Biochemist: A tyrosine on one of the target's helices offers a binder both an aromatic ring and a hydroxyl. The target is a transcriptional repressor from unclassified Ignavibacteriota, and the design is a 77-residue minibinder.

Target sequence: MEKYLNTLRAEGYKITGNRKEVLQILLDNRKPLTLKDIHRLCANIDFATIYRMINVFVDLGIVYEVKLLEKQIHYELMDADDHHHHIICKNCGKIARIDLCVVNTAKKLTDFQITNHTLEFKGLCPQCKK

Starting binder: SMSMAERLLAAAKEVKAKDKKGELSKKELKRLVNRIMMKLEDLMEEPDLSKKEKKQMKEAAAIMDKLTMELIADELN

Backbone model:
């Protein structure tokens, strides 16, 4: 919690109750969430406030976008010490976590400097593959 | 010397004008609107706001709220 609050303070933002509530929801639900998911979990924060706040959190590096489907963006807390990727079921939309870091292997296969990467998987969940 | 309320209203008017002229990308518009609104929310927590400051902030918020609703409708519908 505190490192994310410090990022907001460094950018000149106050620590409001709404901003703490949304951060706590993201901490308590350590998985990709849509804006609708976040809004549903909030006690009394309107959607436009969540929209603005989450987008500022992305700009500040507090949250990152998980683009598993072309129509729907999910959001997750940034944690530099936790390298993972996601897989989505193309039939039912279930999202699972894959704890895999491929950057070290990729560095051995290129003479380019790697500055960032994205890796998302699509497939069928155990129920849908039957 | 301009107060924070005056600065934010001027910024809101500039964003509105640039958007009307097509001078902002959707990404730039979204960033500016969201940041201005969060600064307005911070300023609203200040004690003893003058009548002038309250009027300026209300006007700036109205401009930014309209742009926010347009962005949401375009992105999420």
């Amino acid at each position: 919690m505190e490192k994310y609050l410090n990022t907001l303070r460094a950018e000149g933002y106050k620590i409001t109750g709404n901003r703490k509530e949304v951060l706590q929801i993201l901490l308590d639900n350590r998985k990709p969430l849509t804006l609708k998911d976040i809004h549903r979990l909030c006690a009394n924060i309107d959607f436009a406030t969540i929209y603005r706040m989450i987008n500022v959190f992305v700009d500040l590096g507090i949250v990152y976008e998980v683009k598993l489907l072309e129509k729907q963006i999910h959001y997750e807390l940034m944690d530099a010490d936790d390298h993972h990727h996601h897989i989505i079921c193309k039939n039912c939309g279930k999202i699972a976590r894959i704890d895999l870091c491929v950057v070290n292997t990729a560095k051995k296969l290129t003479d380019f400097q790697i500055t960032n990467h994205t890796l998302e998987f699509k497939g069928l969940c155990p129920q849908c593959k039957k | 010397s301009m107060s924070m309320a005056e600065r934010l209203l001027a910024a809101a008017k500039e964003v509105k004008a640039k958007d009307k002229k097509g001078e902002l990308s959707k990404k730039e518009l979204k960033r500016l609107v969201n940041r201005i609104m969060m600064k307005l929310e911070d300023l609203m927590e200040e004690p003893d706001l003058s009548k002038k400051e309250k009027k300026q902030m209300k006007e700036a918020a109205a401009i930014m709220d309209k742009l926010t609703m347009e962005l949401i409708a375009d992105e999420l519908n």

How do they meet?

Structural biologist: The binder's third helix covers that tyrosine, Tyr51, and the target's nearby Phe47. Its second helix reaches the target's Tyr13, Lys14, Arg19 and Asp59, and both helices meet target Arg52. All the structures and outcomes here are predicted, and none is measured.

Biochemist: Call the best design so far the template. What does the first step, M69H, do?

Structural biologist: Predicted binding is about the same, so the template stays. Either side chain on the third helix only grazes target Ala48. Elsewhere, binder Lys39 loses its hydrogen bond to the target's Gly12 backbone at no evident cost.

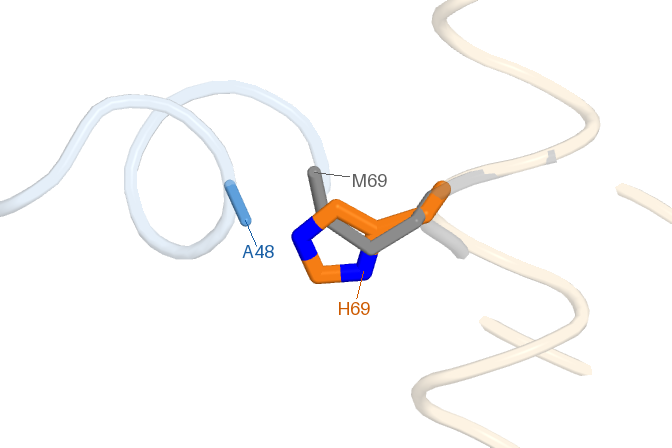
M69H beside target Ala48, with the old side chain gray, the new one orange and target residues blue. Dashes in these pictures mark polar contacts in a single prediction; the discussion ignores those that don't recur across predictions.

Biochemist: And D42Q/I72W?

Structural biologist: The pair is computed to be unfavorable and is dropped. Binder Asp42 forms a salt bridge with target Arg19, while binder Ile72 sits against the target's Phe47, Ala48 and Tyr51. The variant has no reliable placement, so lost charge and excess bulk both remain possible causes.

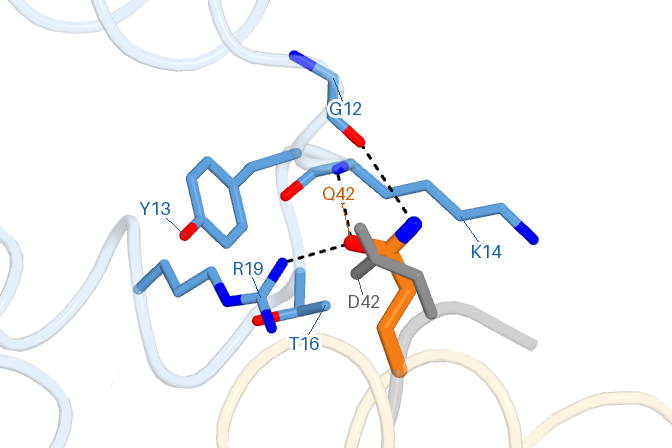
D42Q with target Tyr13, Lys14 and Arg19.

Biochemist: What about E75D?

Structural biologist: The modelled interaction holds steady, and Glu75 stays. The shorter acid still hydrogen-bonds to target Tyr51 but stops resting against it. Binder Leu71 gains contact with that ring, while binder Lys30 leaves both it and target Asn55.

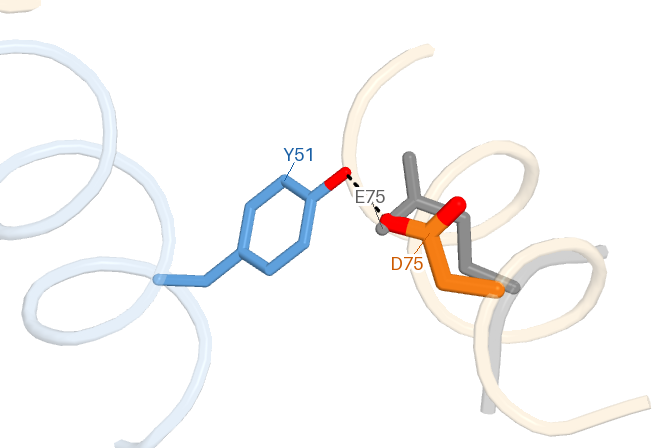
E75D beside target Tyr51.

Biochemist: How does M38I/L71I fare?

Structural biologist: Predicted binding is weaker, and the pair is discarded. Binder Met38 nestles among the target's Tyr13, Arg19 and Val56, whereas binder Leu71 only brushes target Tyr51. Branched isoleucine may fit poorly where flexible methionine lies, but the new arrangement is uncertain and neither replacement is tested alone.

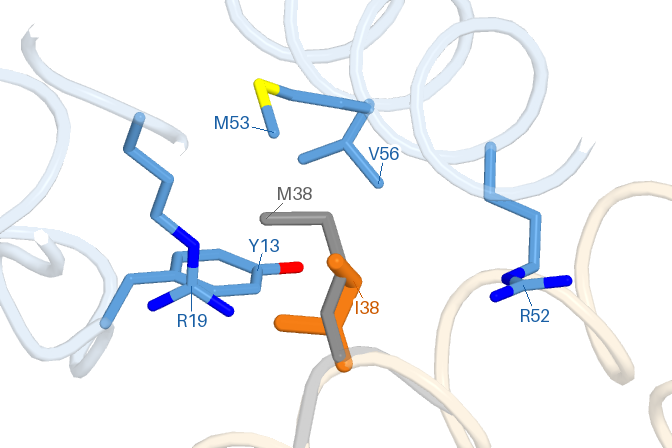
M38I among target Tyr13, Arg19, Met53 and Val56.

Biochemist: What happens with E46S?

Structural biologist: It is computed to be neutral and is not kept. This binder loop position gives up its salt bridge to target Lys14, while binder Arg31 gains contact with target Asp59. The bridge appears dispensable.

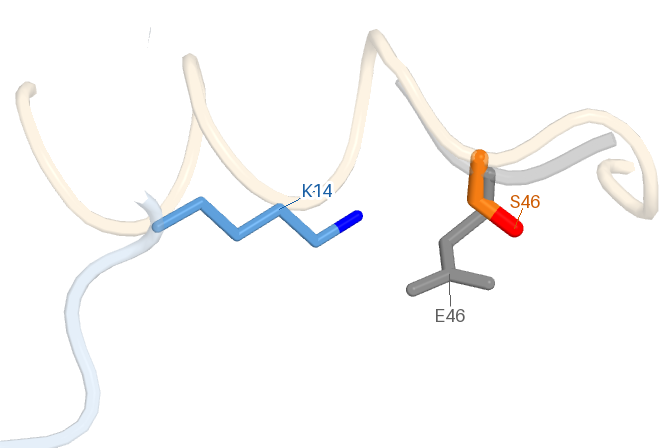
E46S beside target Lys14.

Biochemist: And its neighbor, E45M?

Structural biologist: The modelled interaction gets stronger, so Met45 enters the template. Glutamate, on the second helix, hardly reaches the target's Lys14 and Thr16, whereas methionine lies against Lys14. Lysine's long hydrocarbon stem probably suits a nonpolar partner, enough to outweigh a few contacts lost elsewhere.

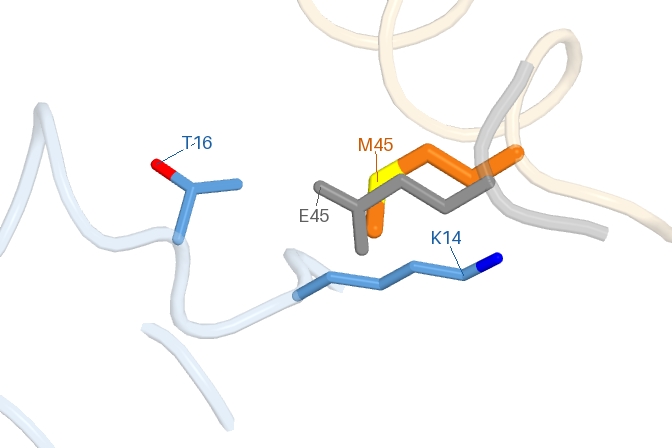
E45M with target Lys14 and Thr16.

Biochemist: What does K39R do?

Structural biologist: Predicted binding is stronger, and Arg39 is carried forward. Lysine leans on target Tyr13 and hydrogen-bonds to the backbone of target Glu11. Arginine does both and restores the bond to target Gly12. Losing that bond earlier costs little, so the gain may also reflect how the broad guanidinium group fits this loop.

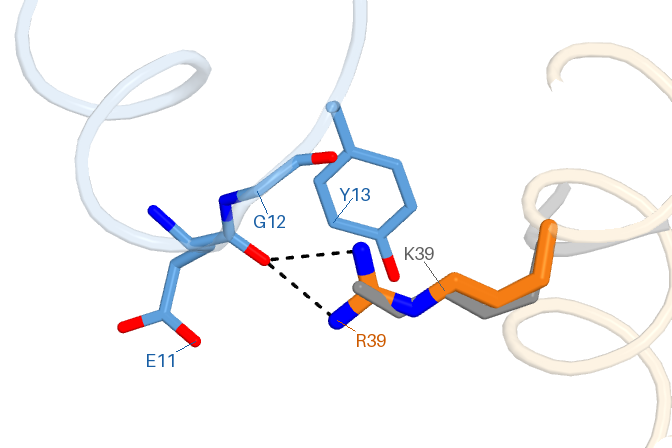
K39R with target Glu11, Gly12 and Tyr13.

Biochemist: And R31K?

Structural biologist: This replacement is computed to be unfavorable, so Arg31 stays. Lysine still touches target Asp59 but lacks arginine's salt bridge to it in this model, which plausibly explains the loss.

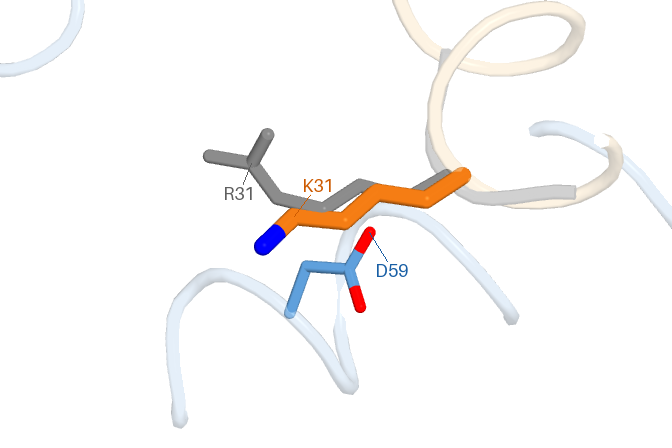
R31K beside target Asp59.

Biochemist: How about K30H/E75L?

Structural biologist: The modelled interaction gets far weaker, and neither is kept. Binder position 30 moves its hydrogen bond from target Asn55 to target Tyr51, while binder Leu75 touches that tyrosine but cannot hydrogen-bond as glutamate does. Binder Arg39 also loses its bond to target Gly12. The two replacements' effects cannot be separated.

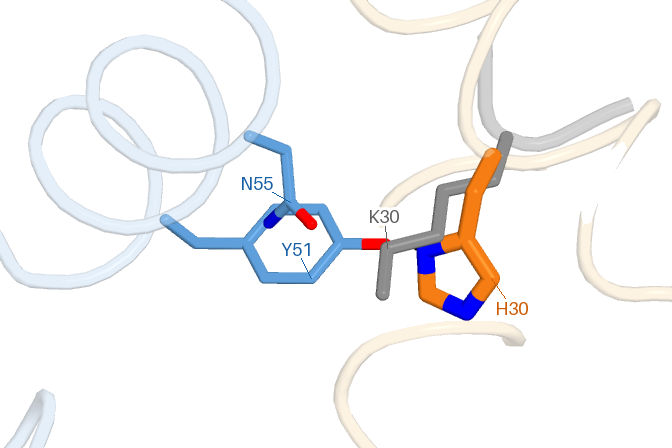
K30H with target Tyr51 and Asn55.

Biochemist: What comes of R39A?

Structural biologist: Predicted binding is much weaker, so Arg39 remains. The variant cannot be placed with confidence, but a methyl group has no way to reproduce arginine's hydrogen bonds to the target's Glu11 and Gly12. With lysine falling between the two, the position seems to favor a long hydrogen-bond donor.

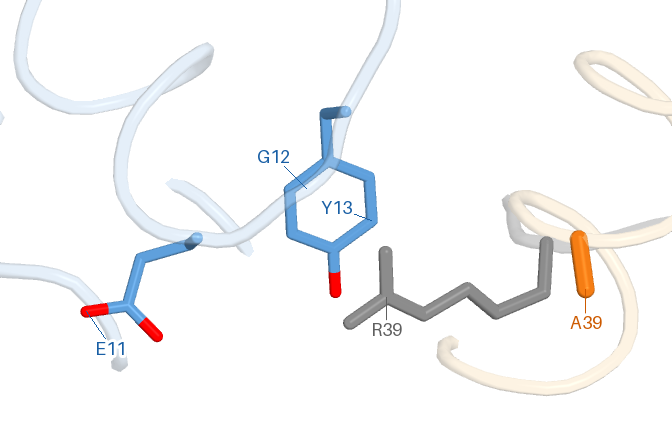
R39A with target Glu11, Gly12 and Tyr13.

Biochemist: And K30E?

Structural biologist: It is computed to be strongly unfavorable and is dropped. Lysine hydrogen-bonds to target Asn55, and the glutamate variant gives no dependable structure. Since E75D loses that same bond harmlessly, the reversed charge is a likelier cause than the missing bond.

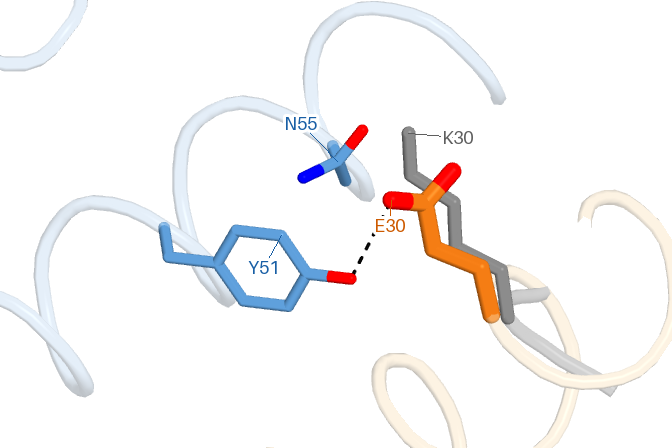
K30E with target Tyr51 and Asn55.

Biochemist: What about N34D/D42H?

Structural biologist: The modelled interaction gets weaker, leaving the template as it is. The binder shifts, and its position 34 moves from target Arg52 to target Tyr13. Binder His42 bonds to the target's backbone at Gly12 instead of Lys14 and lacks aspartate's bridge to Arg19. Binder Arg31 also loses target Asp59. Either replacement could drive the shift.

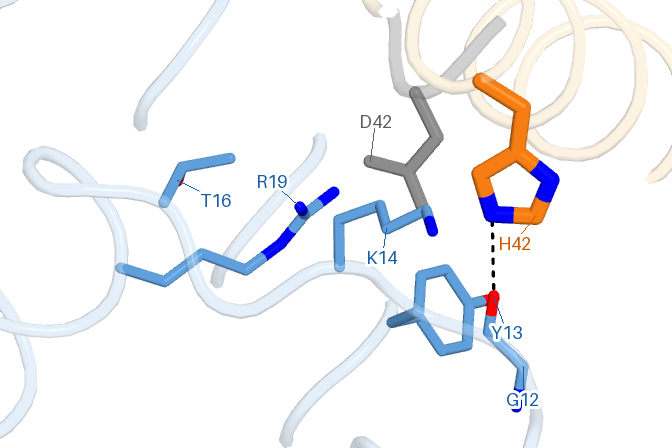
D42H with target Gly12, Tyr13, Lys14 and Arg19.

Biochemist: How does N34S/L76F fare?

Structural biologist: Predicted binding is far stronger, and both join the template. Like asparagine, binder Ser34 rests on target Arg52, but it adds a hydrogen bond to target Asn55 as binder Lys30 gives up its own. Near the binder's end, Leu76 has no lasting contact, whereas Phe76 lies against the target's Leu35, Phe47 and Tyr51, a hydrophobic patch that should suit an aromatic ring.

Binder Leu71 also settles against target Tyr51, and target Arg52 trades a salt bridge with binder Glu41 for a hydrogen bond with binder Thr68. Neither replacement can take the credit alone.

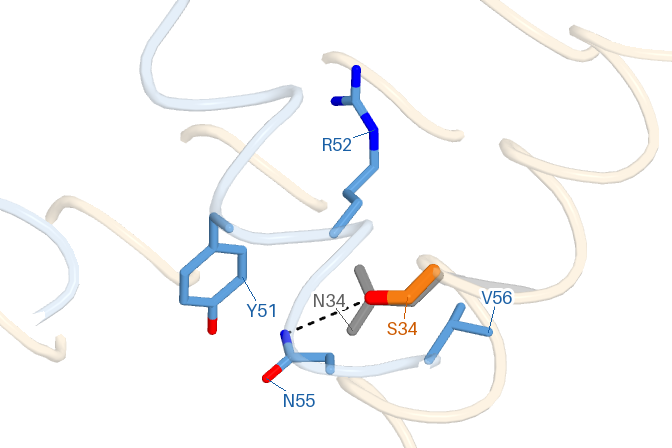
N34S with target Tyr51, Arg52 and Asn55.

Biochemist: What does K55A do?

Structural biologist: Predicted binding barely changes, and the template stands. Neither side chain at this third-helix position keeps contact with the target.

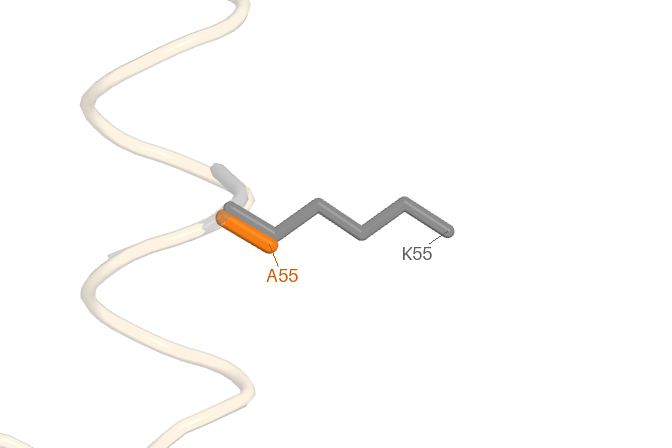
K55A, with no target residue near enough to draw.

Biochemist: And K27E?

Structural biologist: This step is computed to be neutral and is not adopted. Although on the second helix, neither residue steadily engages the target, which may be why this charge reversal is tolerated.

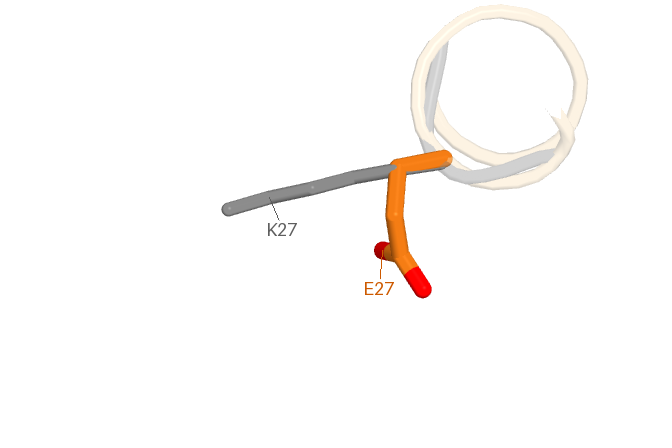
K27E, with no target residue in range.

Biochemist: What happens with R31K/R35K?

Structural biologist: The modelled interaction stays about level, and the arginines remain. Both lysines preserve the salt bridges to target Asp59. R31K alone loses its bridge on the earlier template, so the bridge may matter more than which residue supplies it. The contacts do not show why lysine keeps it here.

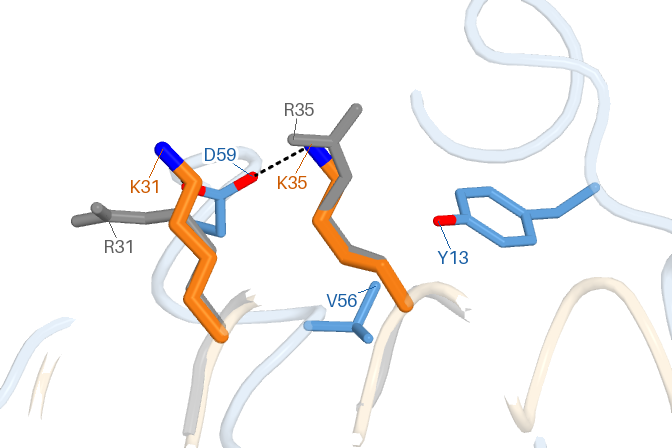
R31K/R35K with target Tyr13, Val56 and Asp59.

Biochemist: And R35K by itself?

Structural biologist: Predicted binding is essentially unchanged, as is the template. Either side chain pairs with target Asp59, suggesting that a positive charge suffices.

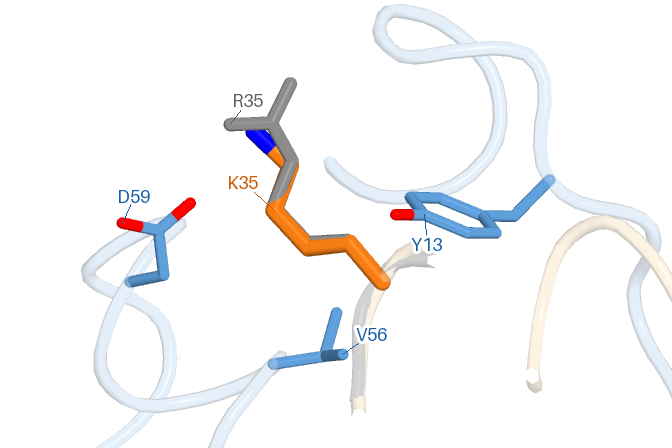
R35K with target Tyr13, Val56 and Asp59.

Biochemist: How about M4E?

Structural biologist: It is computed to be neutral and is left out. Neither residue, on the binder's first helix, makes a persistent contact with the target.

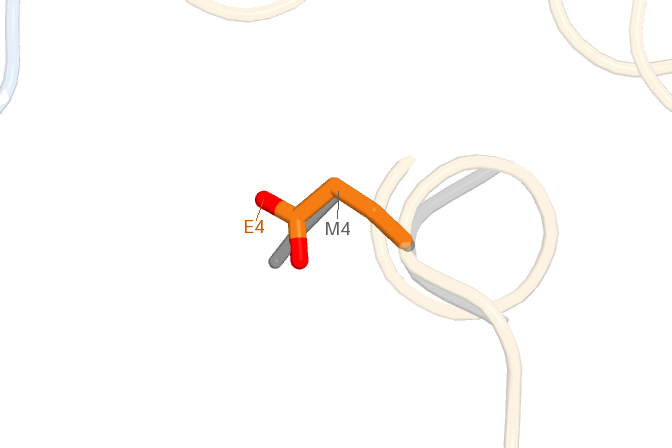
M4E, with no target residue close enough to show.

Biochemist: What does D42H do alone?

Structural biologist: The modelled interaction gets much weaker, so Asp42 stays. Histidine still touches target Lys14 but loses both the hydrogen bond to its backbone and the salt bridge to target Arg19. A compact carboxylate seems to serve both purposes, which also fits the two earlier pairs that remove it.

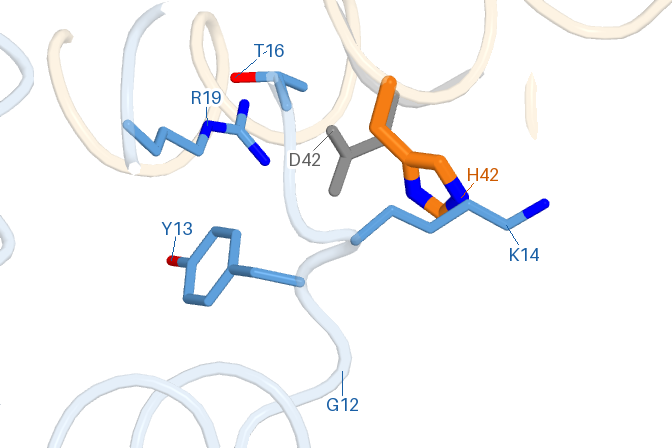
D42H with target Tyr13, Lys14 and Arg19.

Biochemist: Which design is best overall?

Structural biologist: The one carrying N34S/K39R/E45M/L76F. Its predicted binding is far stronger than the starting design's, and its interface is modelled with confidence.

Final binder: SMSMAERLLAAAKEVKAKDKKGELSKKELKRLVSRIMMRLEDLMMEPDLSKKEKKQMKEAAAIMDKLTMELIADEFN

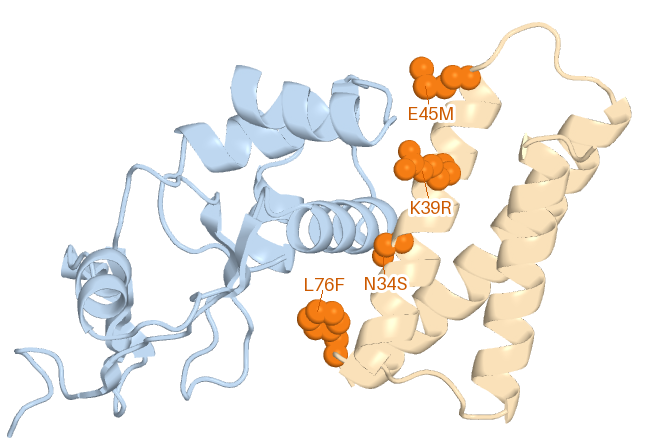
The whole final complex, with the target pale blue, the binder pale orange and the changed side chains as orange spheres.

Biochemist: So what does this target want from a binder?

Structural biologist: On the binder's second helix, the predictions favor arginine at 39 for the target's loop backbone, aspartate at 42 for target Lys14 and Arg19, and nonpolar methionine at 45 along that lysine. Binder Met38 sits among the target's Tyr13, Met53 and Val56, while positive side chains at binder positions 31 and 35 pair with target Asp59.

Around target Tyr51, they favor binder Ile72, an acid at 75, and the combination of aromatic Phe76 with small, polar Ser34. The evidence for binder positions 34, 38, 72 and 76 comes only from paired replacements.

They argue against cutting binder Arg39 back to alanine, removing the acid at 42, putting glutamate at 30 or breaking the salt bridge from 31. The replacements tried at binder positions 4, 27, 46, 55 and 69 make little predicted difference.